Fitting a minibinder to a HutD/Ves family protein

A surface made of strands and loops, with tryptophans and a leucine set among histidines and arginines, poses a chemical problem. A binder has to cover the oily groups while leaving the polar ones either a partner or access to water. The target here was such a surface on a HutD/Ves family protein from Microbacteriaceae, and the binder was an 88-residue minibinder. Every structure and binding outcome below was predicted by computer, and none was measured.

Target sequence: MSHRTQTELGIIRPSDVEPEQWANGLGATRVMAAQPAWRISIAEIEGRMPFSFFPGVDRVLVPLSAWGVALEIEDDHHWICAHSAVSFRGEDRVIGQTGLRRTTVVNVMTRRSRARLDCEIRRGPGMDAEDVDAFVVLGGQVSAGAGWLPQGTVILRAAEPRTVSSETGSVALLRWCHFSKSSANQP

Starting binder: RYRFELTLSNARNSREAFDRFIRVRERAEEILAAGGSDPPDEDGSRPLDADEAARLLGEGDPASVRALLDALDASDDPDVVFRILAGV

Predicted starting complex, target first:
């Protein structure tokens, strides 16, 4: 059952994760990493599709495919380019539309009562960043010490420091601020 | 209190850009459906820039549309892709 010899601890490649097909057949999801307060997944979608309802969840979506994705979020209409982040609530009514080919997206969900996500898109050179909980490789040549990492790779904070470097690649830098207790009903 | 600020700050958002995305996709679908399985004819084309991509989309033939889609899939510069498809 042990099969992690080629994977450095805290580096999860999409090939390490079995996709789960959606019940509607219109997509598949790889859950790359999960904690009680948040989840990082990669989804493949095609065509026009409504998003699932996730009460109490804040979402950040970053398209990996060059076309990006067109989103209707309630009354707002957006074209989200590849390697750009968009935020919305899990309660929002969202309809996505892809280009003529499958679109791969990074999906980061955070339980609103437990944490707040700060997501920054960084292009190289100079990917040095402190206090990053996770990096997600978006494209180009990105390394975390040994060889280039495929698009969609998740690099979690490790006990041993590691350097994420790139000349021309892009990453999403993810930092969570965890709450010790829910805020009151009113600020 | 919602994350609306992140949505606005991280996206090249406008109703016009969304509508352009949809129109480009629909036009490409029409062209490909009408042309069937034409062989690719863009031999030796130089890497896409915004002007060449606009020319290929404007040609209205399946080979040019396929060349554009292949070049967009190969691009690692999202700003260029956005400008091409948003009509800049």

In the starting model, the binder's first helix lay across target W67, W79 and their neighbors, with the third and fourth helices alongside. A script made each step's substitutions in the running best. Residues belong to the binder unless labeled as the target's.

The first step combined L69→Q and F82→V. L69, in the third helix, had rested on target W67 and L100, and F82, in the fourth, on target W79 and C81. After these substitutions, predicted affinity was lower, and the binder could not be placed reliably. A polar amide beside oily groups or the loss of an aromatic ring could have been responsible.

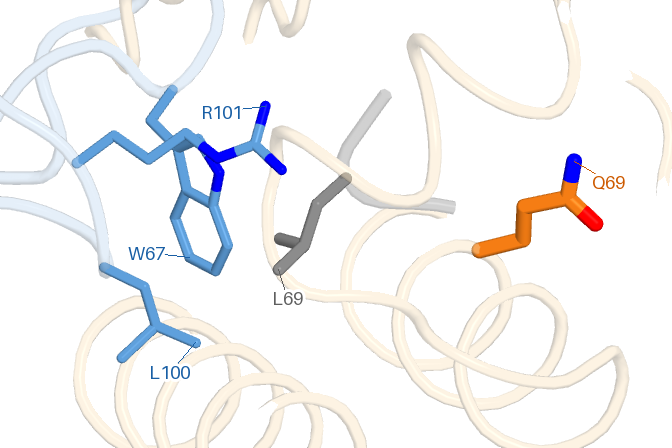
L69→Q near target W67, L100 and R101, with the old side chain gray, the new one orange and target residues blue. Here and below, any dashes link polar atoms that lie close in one sampled model; the text counts only contacts that most of the models share.

Next came R12→F, F18→K and L85→W. Loop residue R12 had touched target C81, while F18, in the first helix, had covered target A70, L71, E72, H77 and H78. L85 had met both target tryptophans, W67 and W79. With these changes, the binder was expected to bind less avidly, and its position was uncertain. Lysine probably replaced the broad ring poorly, though tryptophan may also have crowded position 85.

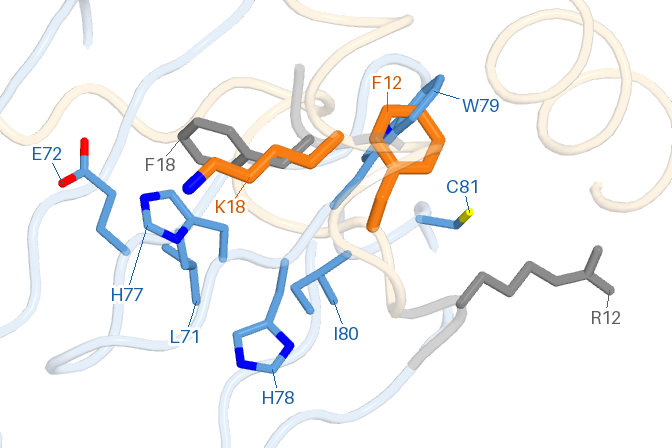
F18→K and R12→F beside target L71, E72 and H77 through C81.

L6→V, N13→L and L85→A followed. L6 had grazed target A85, loop residue N13 had leaned on target H78, and L85 had reached both tryptophans. Introducing the three lowered predicted binding and left no dependable arrangement. Alanine may have been too short to reach the rings, or the loop may have missed its polar asparagine.

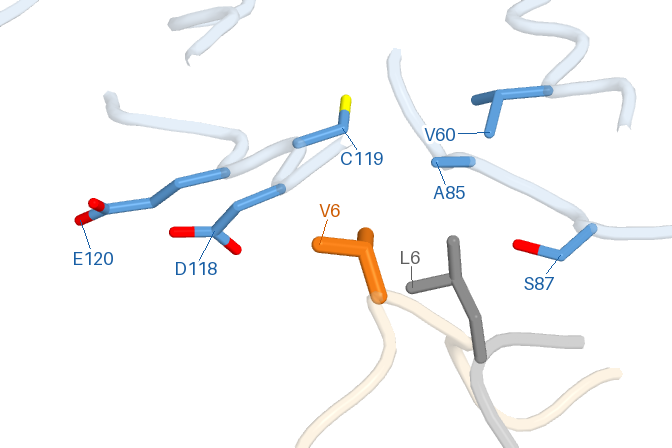
L6→V near target V60, A85, S87 and D118 through E120.

Another step brought F18→R, D76→E and P78→T. F18 had its broad patch around target A70 and H77, P78 had touched target A82 and H83, and D76 had no lasting partner. Afterward, computed affinity was lower and the docking was unsettled. A charge again seemed a poor replacement for F18, although losing the rigid proline could also have mattered.

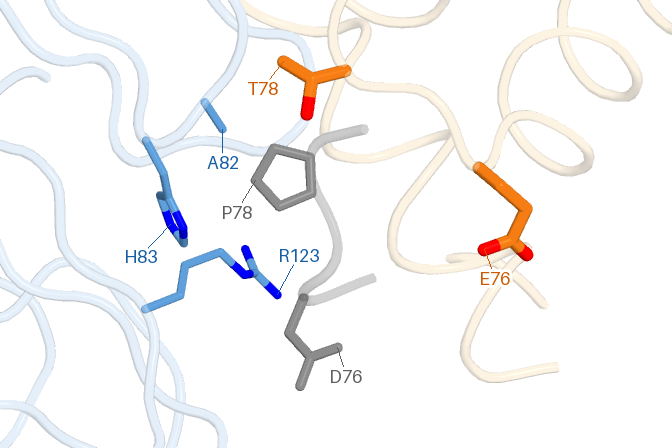
P78→T and D76→E near target A82, H83 and R123.

G44→D and S75→E altered two loop residues that had made no regular contact with the target. With this pair, the binder was predicted to bind more avidly, and it became the running best. Neither new carboxylate found a steady partner, so the contacts did not explain the gain.

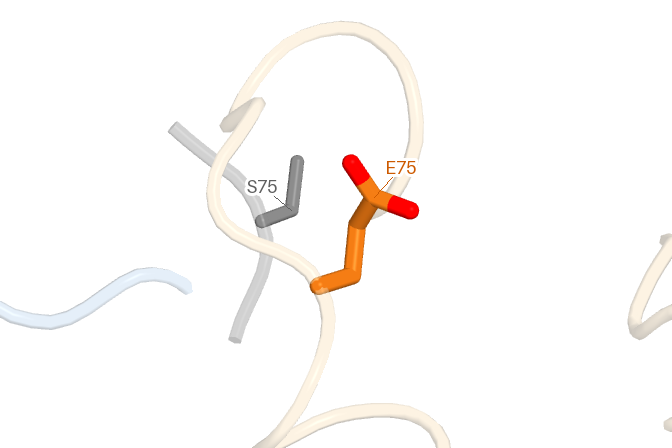
S75→E, with no target residue close enough to draw.

N13→I, F18→H and E29→I replaced residues that had met, respectively, target H78, the patch around target A70, and target L100. Introducing them sharply reduced predicted binding, and no trustworthy complex emerged. Histidine kept a ring at position 18, but perhaps one too small and polar, and the isoleucines could have shared the blame.

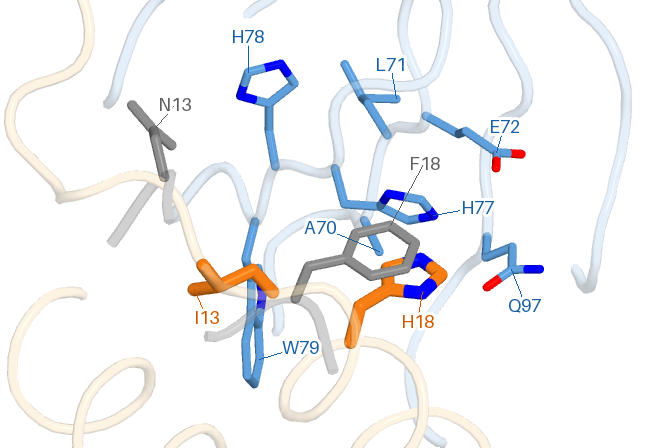
F18→H and N13→I among target A70 through E72, H77 through W79 and Q97.

Then came N13→L, L72→A and D73→A. N13 had touched target H78, and in the third helix L72 had rested on target W67 while D73 formed a salt bridge with target R101. After these substitutions, modelled affinity was far lower, with no clear placement. Shortening two neighbors while making the loop oilier may have removed too much support at once.

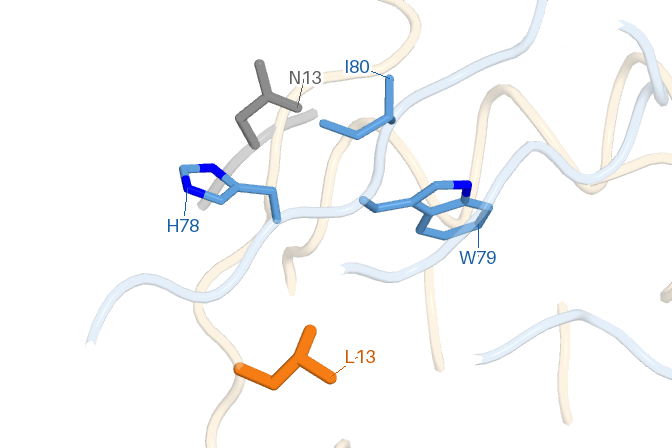
N13→L beside target H78, W79 and I80.

S14→D, F21→I and D70→E were tried together. S14 had brushed target H77, and D70 had paired with target R101. F21, in the first helix, had spanned target W67, V69, A70, W79, T98 and G99. With these changes, the binder was expected to bind less avidly, and its orientation was doubtful. Isoleucine, though hydrophobic, plausibly lacked the flat reach needed between the tryptophans.

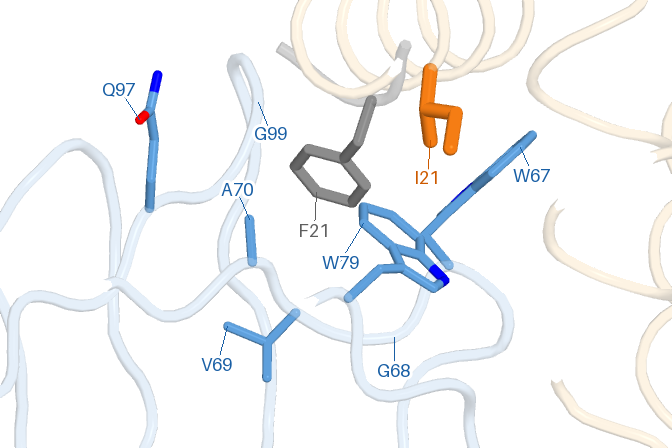
F21→I among target W67 through A70, W79, Q97 and G99.

The next step made R23→D, L69→A and L72→I. R23 had no stable partner, L69 had touched target W67, L100 and R101, and L72 had touched target W67. Introducing these raised predicted binding and gave a new running best. A69 only skimmed target L100 and R101, I72 stayed on target W67, and N13 gained a hydrogen bond to target H78. R25 and E29 lost their packing against target L100. Less bulk may have let the third helix sit more comfortably.

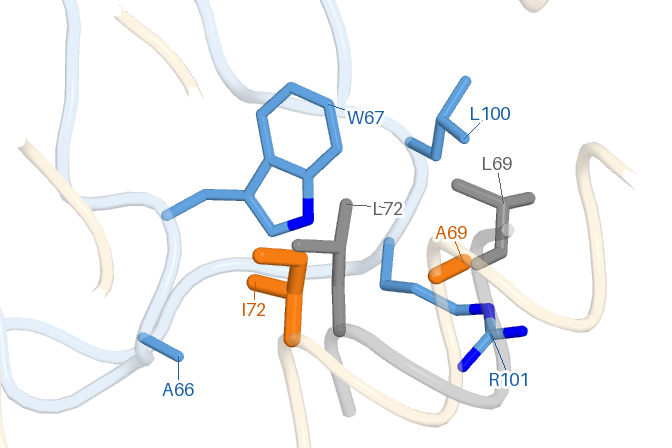
L69→A and L72→I beside target A66, W67, L100 and R101.

P39→E, in a loop, and A67→R, in the third helix, changed residues that had not consistently reached the target. After both, computed affinity was higher, and they were carried forward. The new side chains also stayed clear of the target, leaving the cause unexplained.

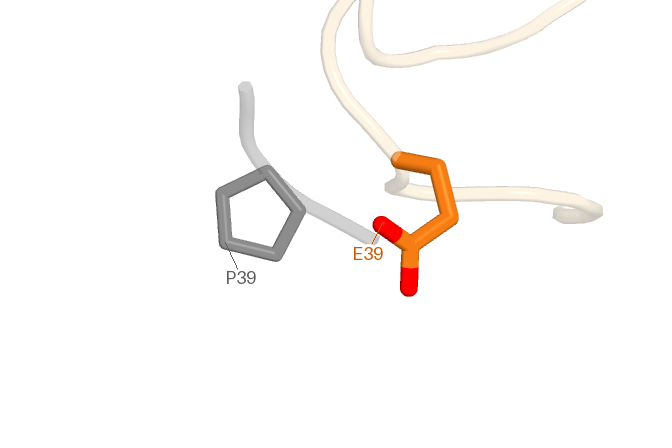
P39→E, with no target residue within drawing range.

A17→G and V24→L both fell in the first helix, where A17 had rested on target W79 and V24 on target W67. With them, the binder was predicted to bind less avidly. L24 kept its contact, but G17 scarcely reached target W79. D73 gained a hydrogen bond to target W67, and F21 lost target V69. Glycine was the likelier culprit, since it removes a methyl group and tends to loosen helices.

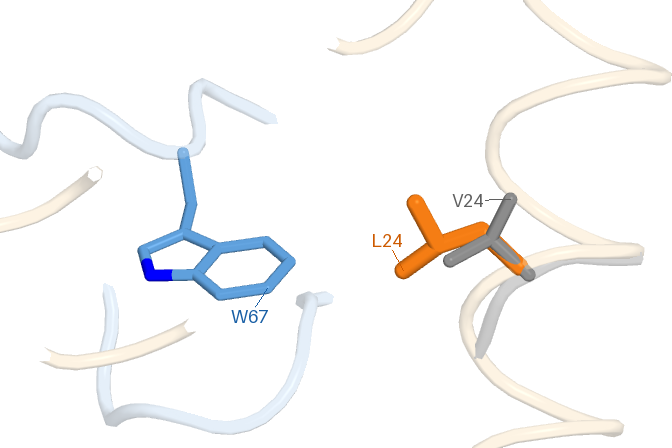
V24→L beside target W67.

Y2→E and N13→V replaced a glancing contact with target R89 and a firmer one with target H78. Introducing the pair greatly lowered predicted binding, and the complex became ill-defined. Every variant with an oily residue at position 13 had lost ground, suggesting a role for the amide, though none had changed it alone.

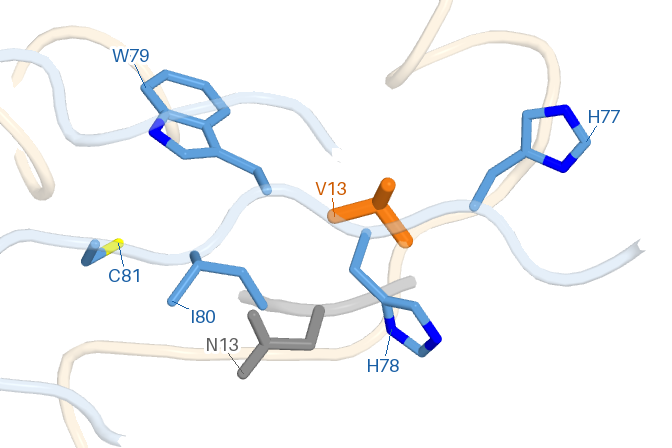
N13→V beside target H77 through C81.

R1→I, Y2→R and R3→Y reworked the binder's N-terminus. R1 had been free, while Y2 and R3 had brushed target R89 and S87. After the changes, predicted affinity was about the same, and the running best stood. Y3 settled against target D58 and S87, while I1 and R2 had no steady partners. This end appeared tolerant of substitution.

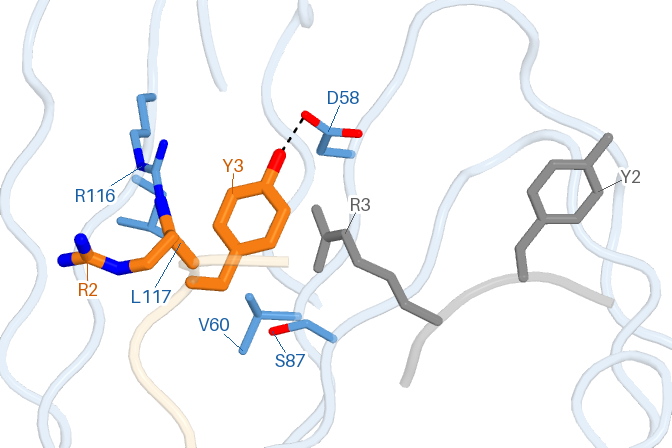
R3→Y and Y2→R near target D58, V60, S87, R116 and L117.

R55→S came with A69→L and I72→L, restoring the original leucines. R55, in the second helix, had no regular partner, A69 had skimmed target L100 and R101, and I72 had rested on target W67. With these substitutions, the binder was expected to bind far less avidly. S55 stayed free, L69 met target W67, L100 and R101, and R25 and E29 regained target L100, but L72 only grazed target A66 and W67. Extra bulk at 69 may have lifted position 72 off the tryptophan.

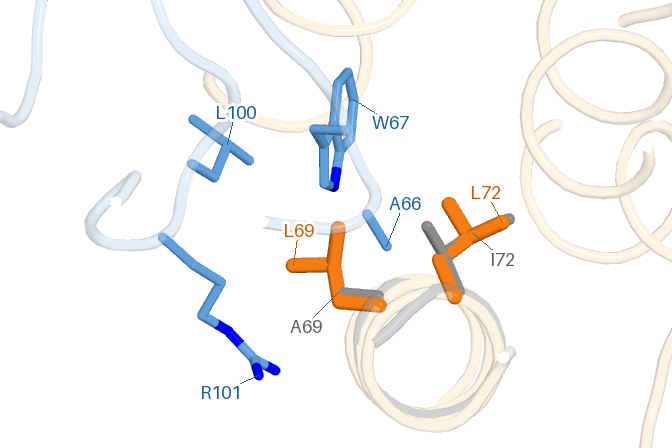
A69→L and I72→L beside target A66, W67, L100 and R101.

F21→A, I22→F and D70→E came next. F21 had bridged the target tryptophans, I22 had touched target Q97, and D70 had paired with target R101. Introducing them cut predicted binding severely and left no credible placement. A ring at 22 apparently could not make up for one lost at 21, although both variants lacking F21 also carried D70→E.

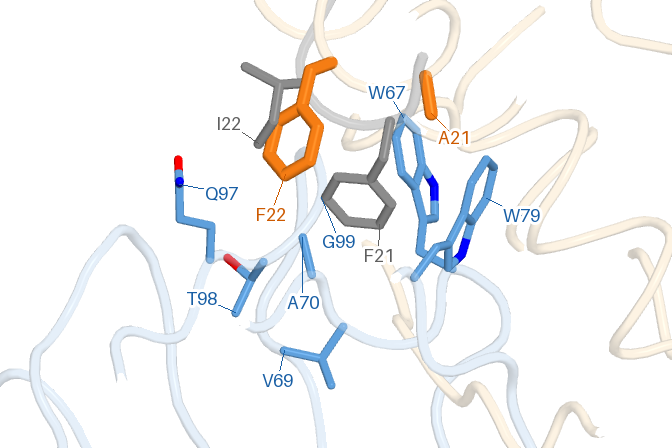
F21→A and I22→F among target W67, V69, A70, W79 and Q97 through G99.

V24→L and R55→S returned, joined by A86→L. V24 had touched target W67, R55 had been free, and A86 had brushed target W79. After these substitutions, modelled affinity was higher, making this the running best. L24 lay on target W67, while S55 and L86 had no steady partners. A69 settled on target L100, and D73 traded its salt bridge for packing against target W67 and R101. N13 lost its packing on target H78, and F21 on target V69. Better enclosure of target W67 may have helped, and the gain suggested that L24 and S55 had not driven the earlier losses.

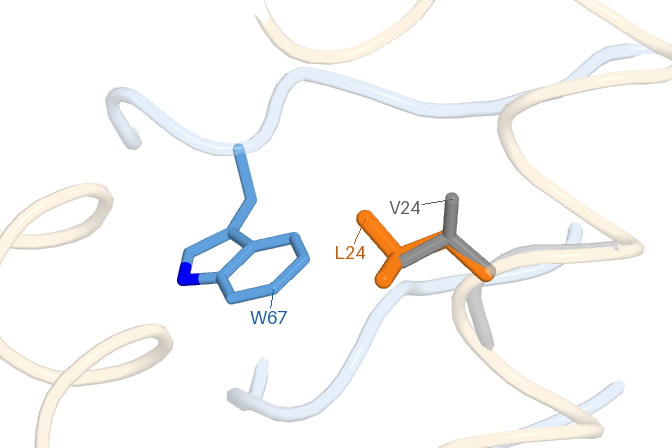
V24→L against target W67.

E5→Q and A11→E, at loop positions without regular contacts, accompanied R25→F in the first helix. R25 had hydrogen-bonded to target Q97 and the backbone of target T98, and touched target G99. With all three, the binder was predicted to bind more avidly, and they were kept. F25 lay across target Q97, G99 and L100, Q5 brushed target A85, and E11 stayed free. F21 also reached target Q97, and the A69 backbone hydrogen-bonded to target W67. Covering the target's glycine and leucine with a flat ring plausibly outweighed the lost hydrogen bonds.

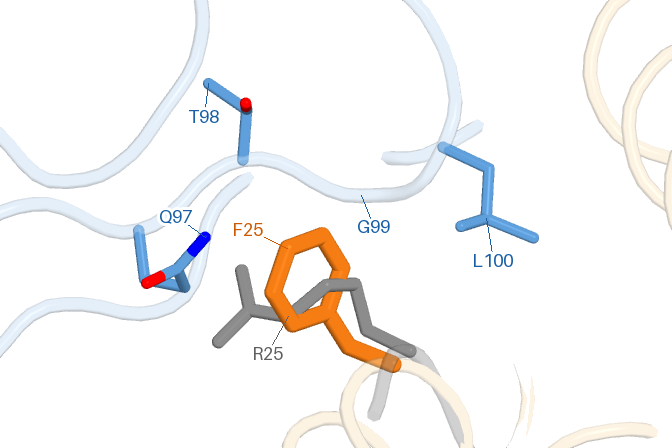
R25→F beside target Q97, T98, G99 and L100.

S14→I, R15→Q and I72→F were then combined. S14 had skimmed target H77, H78 and W79, R15 had leaned on target H77, and I72 on target W67. Introducing them lowered predicted binding greatly, with no reliable docking. Phenylalanine may have crowded the tryptophan, or the changes near the target histidines may have been at fault.

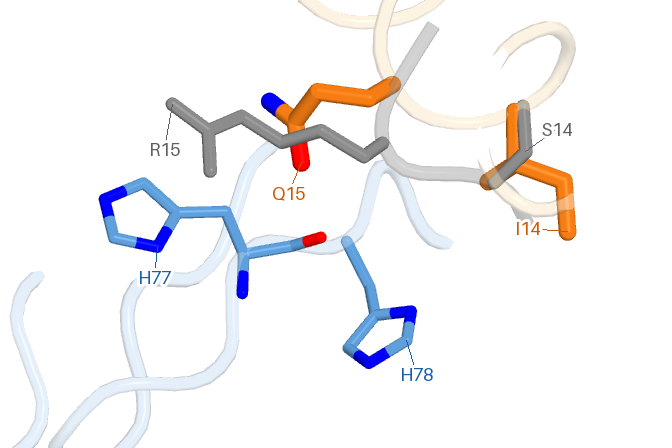
R15→Q and S14→I beside target H77 and H78.

The best design overall was therefore the one that introduced E5→Q, A11→E and R25→F. It also carried R23→D, V24→L, P39→E, G44→D, R55→S, A67→R, L69→A, L72→I, S75→E and A86→L. Its predicted binding was far better than the start's, and its interface was modelled with confidence.

Final binder: RYRFQLTLSNERNSREAFDRFIDLFERAEEILAAGGSDEPDEDDSRPLDADEAASLLGEGDPASVRRLADAIDAEDDPDVVFRILLGV

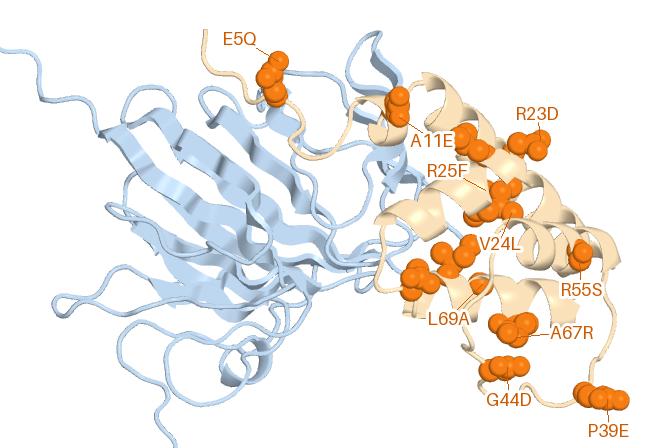
The final complex, with the target pale blue, the binder pale orange and side chains that differ from the start as orange spheres.

For this target, the predictions favored three phenylalanines along the first helix: F18 over the target strands around A70 and H77, F21 between target W67 and W79, and F25 over target G99 and L100. Target W67 was best framed by aliphatic L24 and I72 with a small A69, and target W79 by A17, V81, F82 and L85. At the edges, the favored design kept polar N13 hydrogen-bonded to target H78 and C81, and acidic D70 paired with target R101.

The predictions argued against charged or smaller replacements for F18 and F21, oily residues at 13, glycine at 17, a ring at 72 and leucines at both 69 and 72. Because substitutions always came in groups, each of these preferences remains an inference.